# Reading a nanobody interface on a DUF4382 protein

The surface this nanobody covers is a patch of strands and loops on a DUF4382 domain-containing protein from Myxococcota. It mixes prolines, leucines and valines with several acidic side chains. Every structure and binding effect described here comes from computation, so however plausible, none has been measured.

Target sequence: MRVFPRPLAAALAGTIGLLAVGCEEGDPASVRLNVVFPSTALAIASEEVRFIVYDDPEPGACQRIYLKRITNQTNLPPVVLESRLVPMCDLALGRGSPLELPLGKYSILAVALRGKEDLLVGCSDVALSSEGGDVFVNLALPGATPVPPLSNCLSLTEACTNPDACR

Starting nanobody: QVQLVESGGGLVQAGGSLRLSCAASGFIVGLALSRWYRQAPGKEREWVAAISSGDGSTYYADSVKGRFTISRDNAKNTVYLQMNSLKPEDTAVYYCNVLRLISPTSAKAYWGQGTQVTVSA

Folding the sequences together gives this model.
Amino acid sequence: MRVFPRPLAAALAGTIGLLAVGCEEGDPASVRLNVVFPSTALAIASEEVRFIVYDDPEPGACQRIYLKRITNQTNLPPVVLESRLVPMCDLALGRGSPLELPLGKYSILAVALRGKEDLLVGCSDVALSSEGGDVFVNLALPGATPVPPLSNCLSLTEACTNPDACR
Amino acid sequence: QVQLVESGGGLVQAGGSLRLSCAASGFIVGLALSRWYRQAPGKEREWVAAISSGDGSTYYADSVKGRFTISRDNAKNTVYLQMNSLKPEDTAVYYCNVLRLISPTSAKAYWGQGTQVTVSA
């Protein structure tokens, strides 16, 4: 059952039968969160990705969220949920992080980690529809300093399926 | 059964105050993200304020900062919106909204029916 926030101006006519009805439970959308790494080298340098889903109350939220994250500010929008750490190779092999979220607008921050340090950060403003689908967050190096290659792998798929061949 | 019941709306002169209440039943309101939205005639619904689960951090739209205060009374399972220094542009239907985590990967949203706030010049 769904109760939209419709204008109840007629209900203000004050009849007892128009007392507040209960709330609606909206059907969630099934989504799969994914990332796009800026390079194979940076993907291999990453170990895990964490997704943080923010309520997107105002336009351009990702620009503000990204800036606050990379400058270590703490005044961030309200969090809807924060994922567990997702291994980089699960994402590289197309096994995105599944979520069930109510229909609506969100800002989805992805943080690729090496150890406990943020290596890559990205944010995507999304609107979830009833059909769901895949969401891709483009990751970027938050500074100008490049990270040197740490592996001999030719591709991310190779690094994740046959790591010994990456010598 | 989850229910959200708003109350406290009405007609008020500019500069006045109102307190809206959102009484929740069927879940513990302190464990959910609670939000207020509003919709003026002919306009899209806009977010007004939020209070986090757990630590109760509060968040406000720029248009209401310093005038509106969201709070929670866990003993009454109720979220409030204190609205001070009201302006005619605050005229809208105000909706309580709650977002609950059902599992670490699943959330559901619930809406109240709304309460009318009218601010006269």

Residues are numbered sequentially along each chain, without an antibody numbering scheme. At the start, binder R35 in CDR1 forms a salt bridge with target D55, while binder L33, W47 and Y59 rest against target prolines. CDR3 lies along target V80, L81 and L99 to P102, making backbone hydrogen bonds with E100. Every change is made to the binder, on the best design so far.

## Trial 1

Problem: What is S57N/A109Q likely to do to binding?

Solution: Likely enhance it, and both changes are carried forward. In CDR3, Q109 keeps alanine's contact with target P102, and its longer, polar side chain adds a hydrogen bond to the backbone of target L103. Binder L99 now reaches P102 too. Position 57, in CDR2, has no lasting contact as either serine or asparagine. The contacts point toward Q109, but the changes come together, so neither can take the credit.

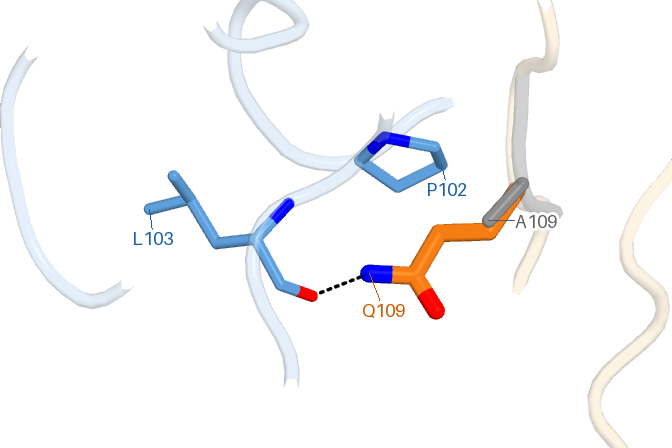
A109Q beside target P102 and L103, with the old side chain gray, the new one orange and target residues blue. In every panel, a dashed line is a polar contact in that particular model; the description keeps to bonds found in a majority of the models.

## Trial 2

Problem: Does the R35Y/L99N variant lose or gain affinity relative to the best design so far?

Solution: It is predicted to lose a great deal, and is dropped. Binder R35 pairs with target D55, and binder L99 in CDR3 sits against target V80 and P102. The variant cannot be placed reliably on the target, so its contacts are unknown. Losing a positive charge and putting a polar amide on a nonpolar patch could each be costly.

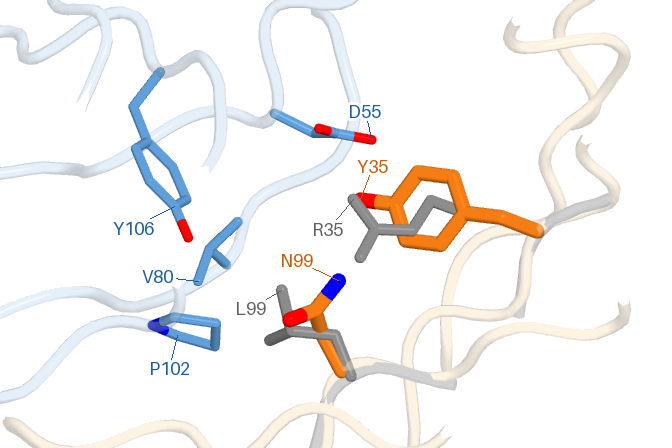
R35Y/L99N overlaid on the earlier design's pose, near target D55, V80, P102 and Y106.

## Trial 3

Problem: Is R35K/L101V tolerated without loss of affinity?

Solution: No, affinity is predicted to fall, and neither change stays. K35 preserves the salt bridge with target D55. In CDR3, binder L101 leans on target L81, whereas the shorter valine only grazes V80. A new backbone hydrogen bond from binder W111 to target E24 does not rescue the variant. Lost nonpolar packing is a reasonable suspect, though lysine may also be an imperfect substitute for arginine.

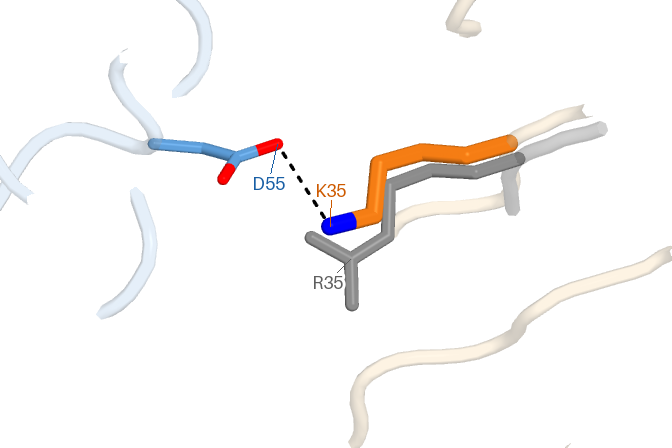
R35K with target D55.

## Trial 4

Problem: Does R35N/Y59S give better affinity than the best design so far?

Solution: No, predicted affinity is far poorer, and the pair is discarded. Binder R35 supplies the salt bridge to target D55. Binder Y59, in CDR2, covers target P77 and P78 and hydrogen bonds to the backbone of L76. Both replacements are shorter and neutral, and no dependable binding arrangement emerges. Either loss, or both, could be responsible.

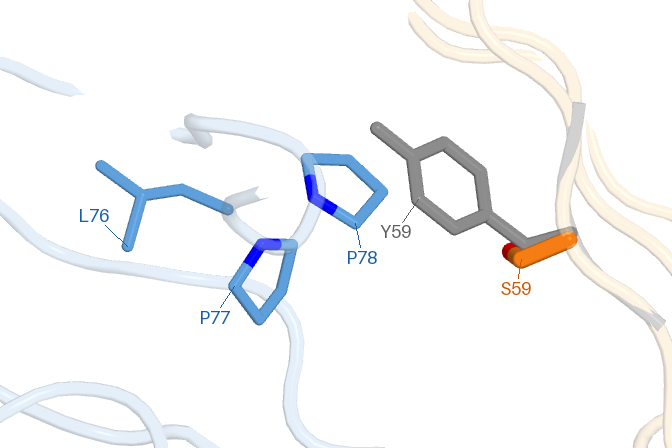
Y59S overlaid on the earlier design's pose, near target L76, P77 and P78.

## Trial 5

Problem: For binding, is Y59I one to keep or toss?

Solution: Either, as predicted binding is about the same; tyrosine stays. Isoleucine gives up the hydrogen bond to target L76 but still covers P77 and P78, and also meets D56. Binder S52 settles against target P78, while binder Q109 loses its bond to L103. This suggests that nonpolar cover for the prolines matters more than tyrosine's hydroxyl.

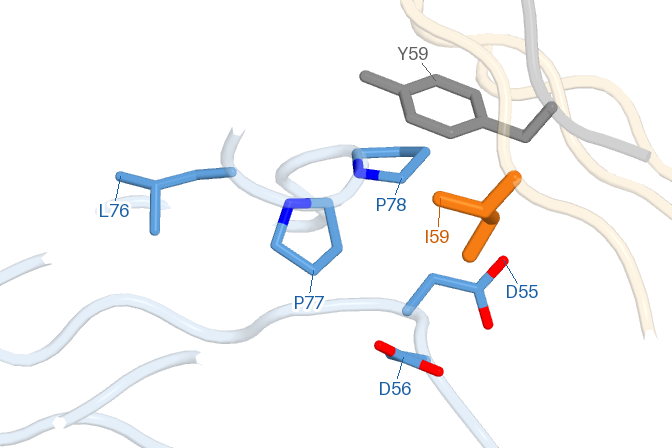
Y59I among target D55, D56, L76, P77 and P78.

## Trial 6

Problem: What is A107K likely to do to binding?

Solution: Likely diminish it greatly, so alanine stays. Binder A107, in CDR3, hydrogen bonds through its backbone to target E100. With lysine, the model finds no convincing placement for the binder. The nearby glutamate might seem to invite a positive charge, but target V80, L101 and P102 make the surroundings largely nonpolar. A long, charged side chain probably fits badly there.

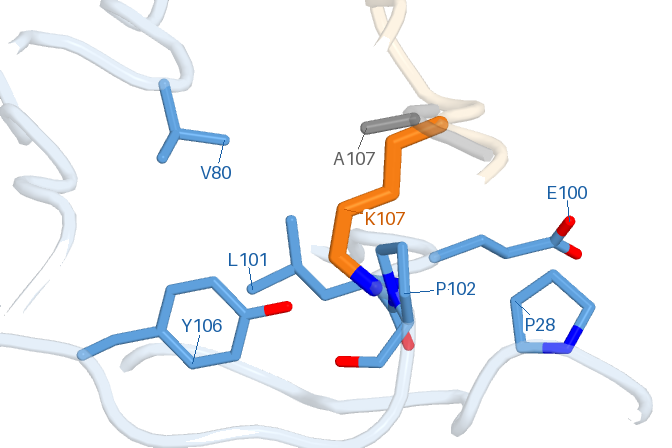
A107K overlaid on the earlier design's pose, near target V80, E100, L101 and P102.

## Trial 7

Problem: Does the Y110S variant lose or gain affinity?

Solution: Neither, by prediction, and the change is not adopted. Binder Y110 in CDR3 only brushes target C23 and E24, and serine does the same. Removing a whole aromatic ring makes little difference, which suggests that this side chain contributes little to the interface.

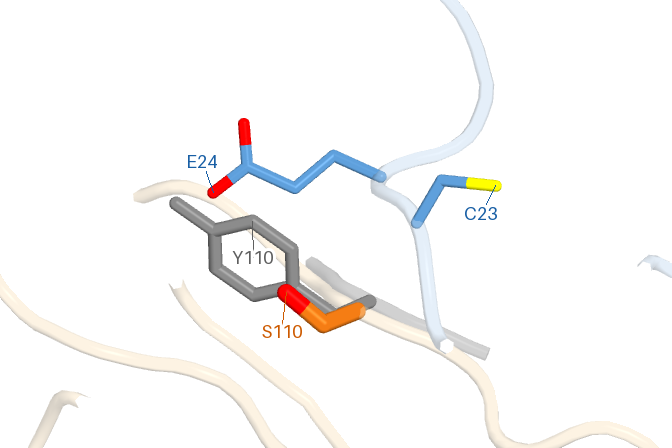
Y110S next to target C23 and E24.

## Trial 8

Problem: Is R35Y/A107V tolerated without loss of affinity?

Solution: Yes, predicted affinity is about unchanged, though the pair is not carried forward. Y35 trades the salt bridge for a hydrogen bond to target D55, and lies against both D55 and R2. V107 keeps the backbone bond to target E100 and adds packing against V80, L81, L101 and P102.

Elsewhere, binder W111 gains a backbone bond to target E24, and binder D62 is no longer near the like-charged target E58. Binder L33 loses touch with D55, and Q109 loses its bond to L103. The level result could hide a gain and a loss that cancel.

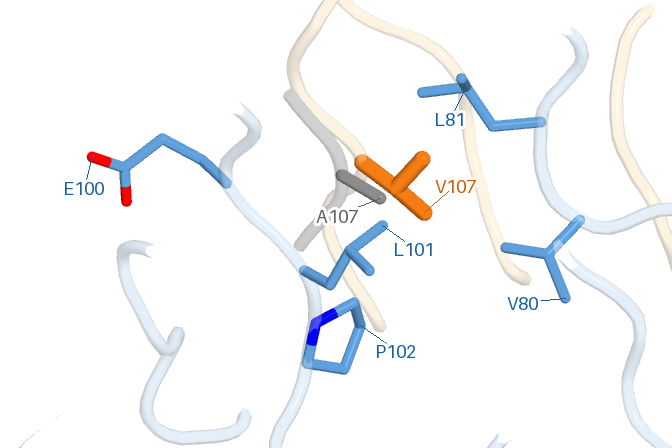
A107V with target V80, L81, E100, L101 and P102.

## Trial 9

Problem: Does P104L/T105N give better affinity than the best design so far?

Solution: No, poorer affinity is predicted, and both CDR3 changes are set aside. Position 104 skims target L81 as either proline or leucine. N105, like threonine, rests on target L99 and makes a backbone bond with E100. The contacts do not explain the loss. Proline and threonine both restrict backbone shape, so a less well-held loop is one possibility.

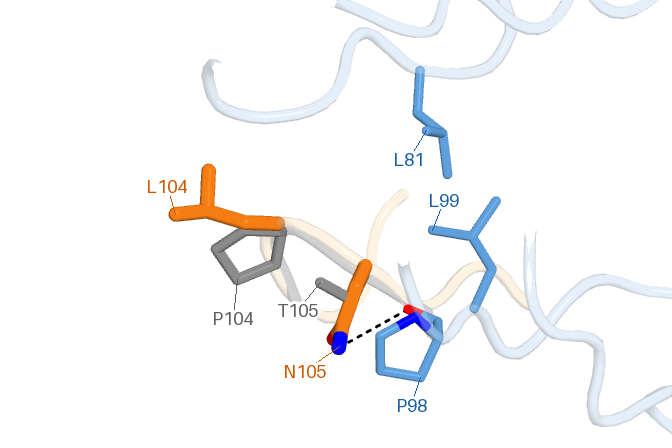
P104L/T105N near target L81, P98 and L99.

## Trial 10

Problem: For binding, is A107V alone one to keep or toss?

Solution: Keep; predicted binding improves, and V107 joins the best design so far. The backbone bond to target E100 remains, while valine's branched side chain nestles among target V80, L81, L101 and P102. It appears to fill nonpolar space that alanine leaves empty, and the gain comes even though binder Q109 loses its bond to L103. Comparison with trial 8 implies that R35Y offsets this benefit.

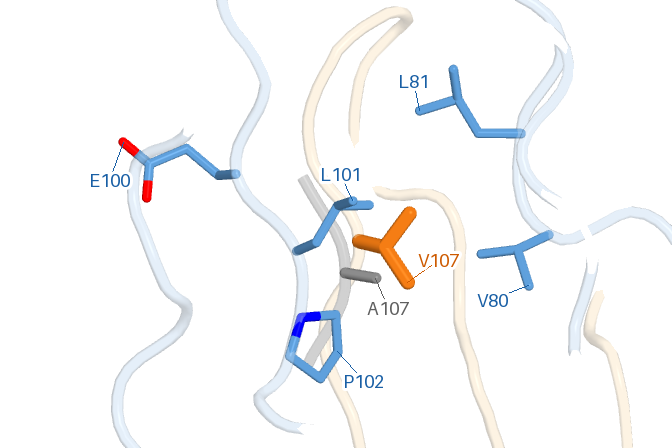
A107V among target V80, L81, E100, L101 and P102.

## Trial 11

Problem: What is R35A likely to do to binding?

Solution: Likely diminish it sharply, so arginine stays. Alanine loses both the salt bridge and the packing with target D55, and makes only glancing contact with R2. New contacts appear near the target's N-terminus, where binder Y37 hydrogen bonds to R2 and binder R45 and Y95 meet F4, but they do not compensate. This single change is the clearest evidence that D55 needs a partner at position 35.

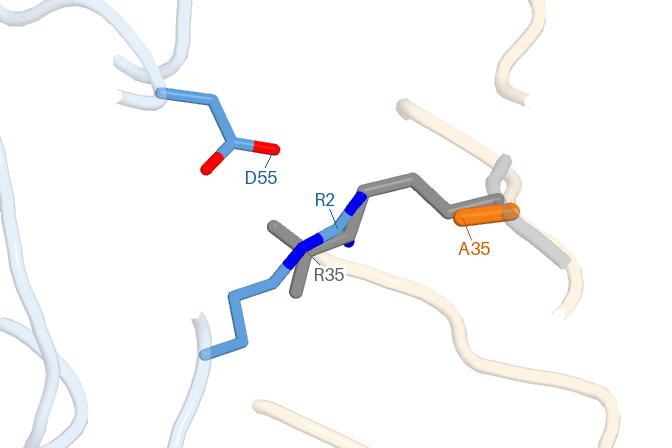
R35A with target R2 and D55.

## Trial 12

Problem: Does the Y59R variant lose or gain affinity?

Solution: It loses heavily in the prediction, and is not kept. Arginine still lies on target P77 and P78 and forms salt bridges with D56 and E58. However, it lacks tyrosine's bond to L76, comes close to the positive target R64, and the binder shifts position. Since isoleucine manages without the L76 bond, the added charge and the displacement are the likelier causes.

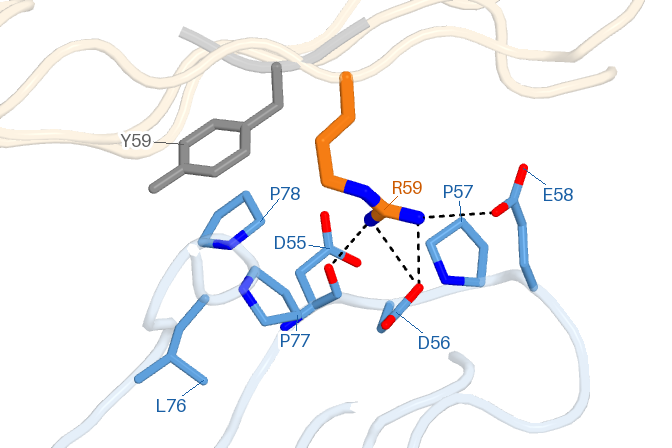
Y59R near target D56, E58, L76, P77 and P78.

## Trial 13

Problem: Is S52E tolerated without loss of affinity?

Solution: No, some loss is predicted, and serine stays. Binder S52 in CDR2 has only slight contact with target P78. Glutamate presses against that proline and hydrogen bonds to the backbone of target V79, but the binder moves, and its R35 no longer packs against D55. The larger, charged side chain seems to win local contacts at the expense of the overall fit.

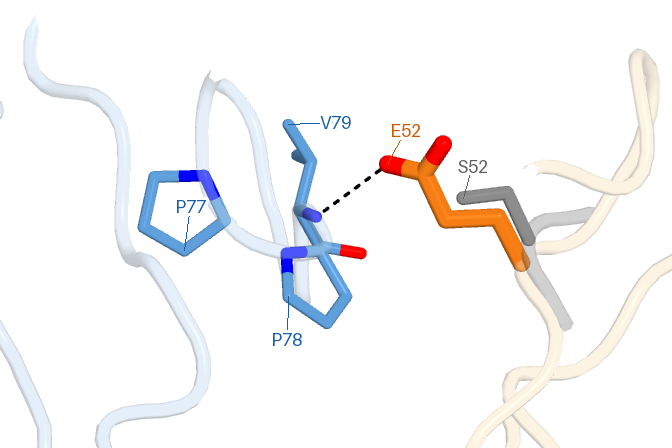
S52E beside target P77, P78 and V79.

## Trial 14

Problem: Does Y59R/P104E give better affinity than the best design so far?

Solution: No, far poorer affinity is expected, and both changes are dropped. Where binder P104 just grazes target L81 and R84, glutamate forms a salt bridge with R84. R59 stays on the prolines and pairs with target D56, but again loses the L76 bond and approaches R64. The binder shifts, its Y110 settling on target C23 and its S106 losing contact with E100. Y59R alone brings a large predicted loss, so P104E offers no rescue, and its own effect remains uncertain.

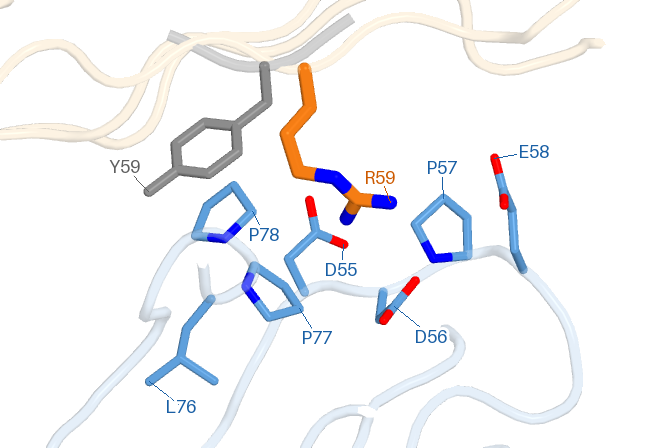
Y59R with target D56, E58, L76, P77 and P78.

## Trial 15

Problem: For binding, is V107L one to keep or toss?

Solution: Toss; predicted binding worsens greatly. Leucine touches the same target residues as valine, V80, L81, L101 and P102, and keeps the backbone bond to E100. The contacts alone do not explain the drop, but the binder is displaced. The space probably suits valine and cannot take a longer side chain without pushing the binder aside.

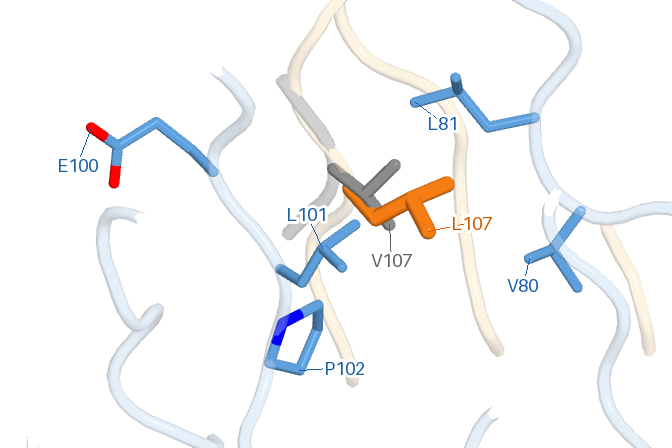
V107L among target V80, L81, E100, L101 and P102.

## The overall best design

The best design comes from trial 10 and carries S57N/A107V/A109Q. It is predicted to bind far better than the starting nanobody, with a confidently modelled interface.

Final sequence: QVQLVESGGGLVQAGGSLRLSCAASGFIVGLALSRWYRQAPGKEREWVAAISSGDGNTYYADSVKGRFTISRDNAKNTVYLQMNSLKPEDTAVYYCNVLRLISPTSVKQYWGQGTQVTVSA

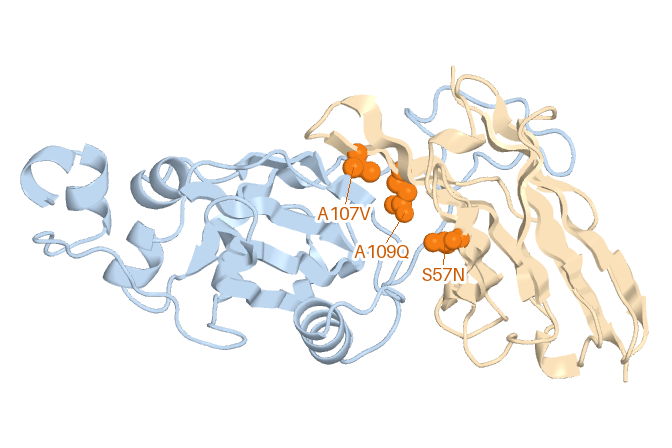
The whole final complex, with the target pale blue, the binder pale orange and the side chains that differ from the start as orange spheres.

## What this target wants from a binder

The predictions favor a CDR3 that pairs its backbone with target E100 through binder positions 105 and 107 and covers the neighboring nonpolar patch. Valine suits position 107 best among the residues tried: alanine seems too small, leucine too long, and lysine both long and charged. Binder L99, L101, P104 and T105 are sensible to retain, although they are changed only in pairs. N57 and Q109 help as a pair, with Q109 resting on target P102, while the side chain at 110 matters little.

Outside CDR3, the predictions favor arginine at binder position 35, facing target D55; tyrosine is a weaker substitute and alanine a very poor one. Position 59 needs a sizeable, uncharged side chain, tyrosine or isoleucine, over target P77 and P78, and position 52 does better with serine than glutamate. Avoid extra bulk or charge that moves the binder out of place, even when it offers a new salt bridge or hydrogen bond.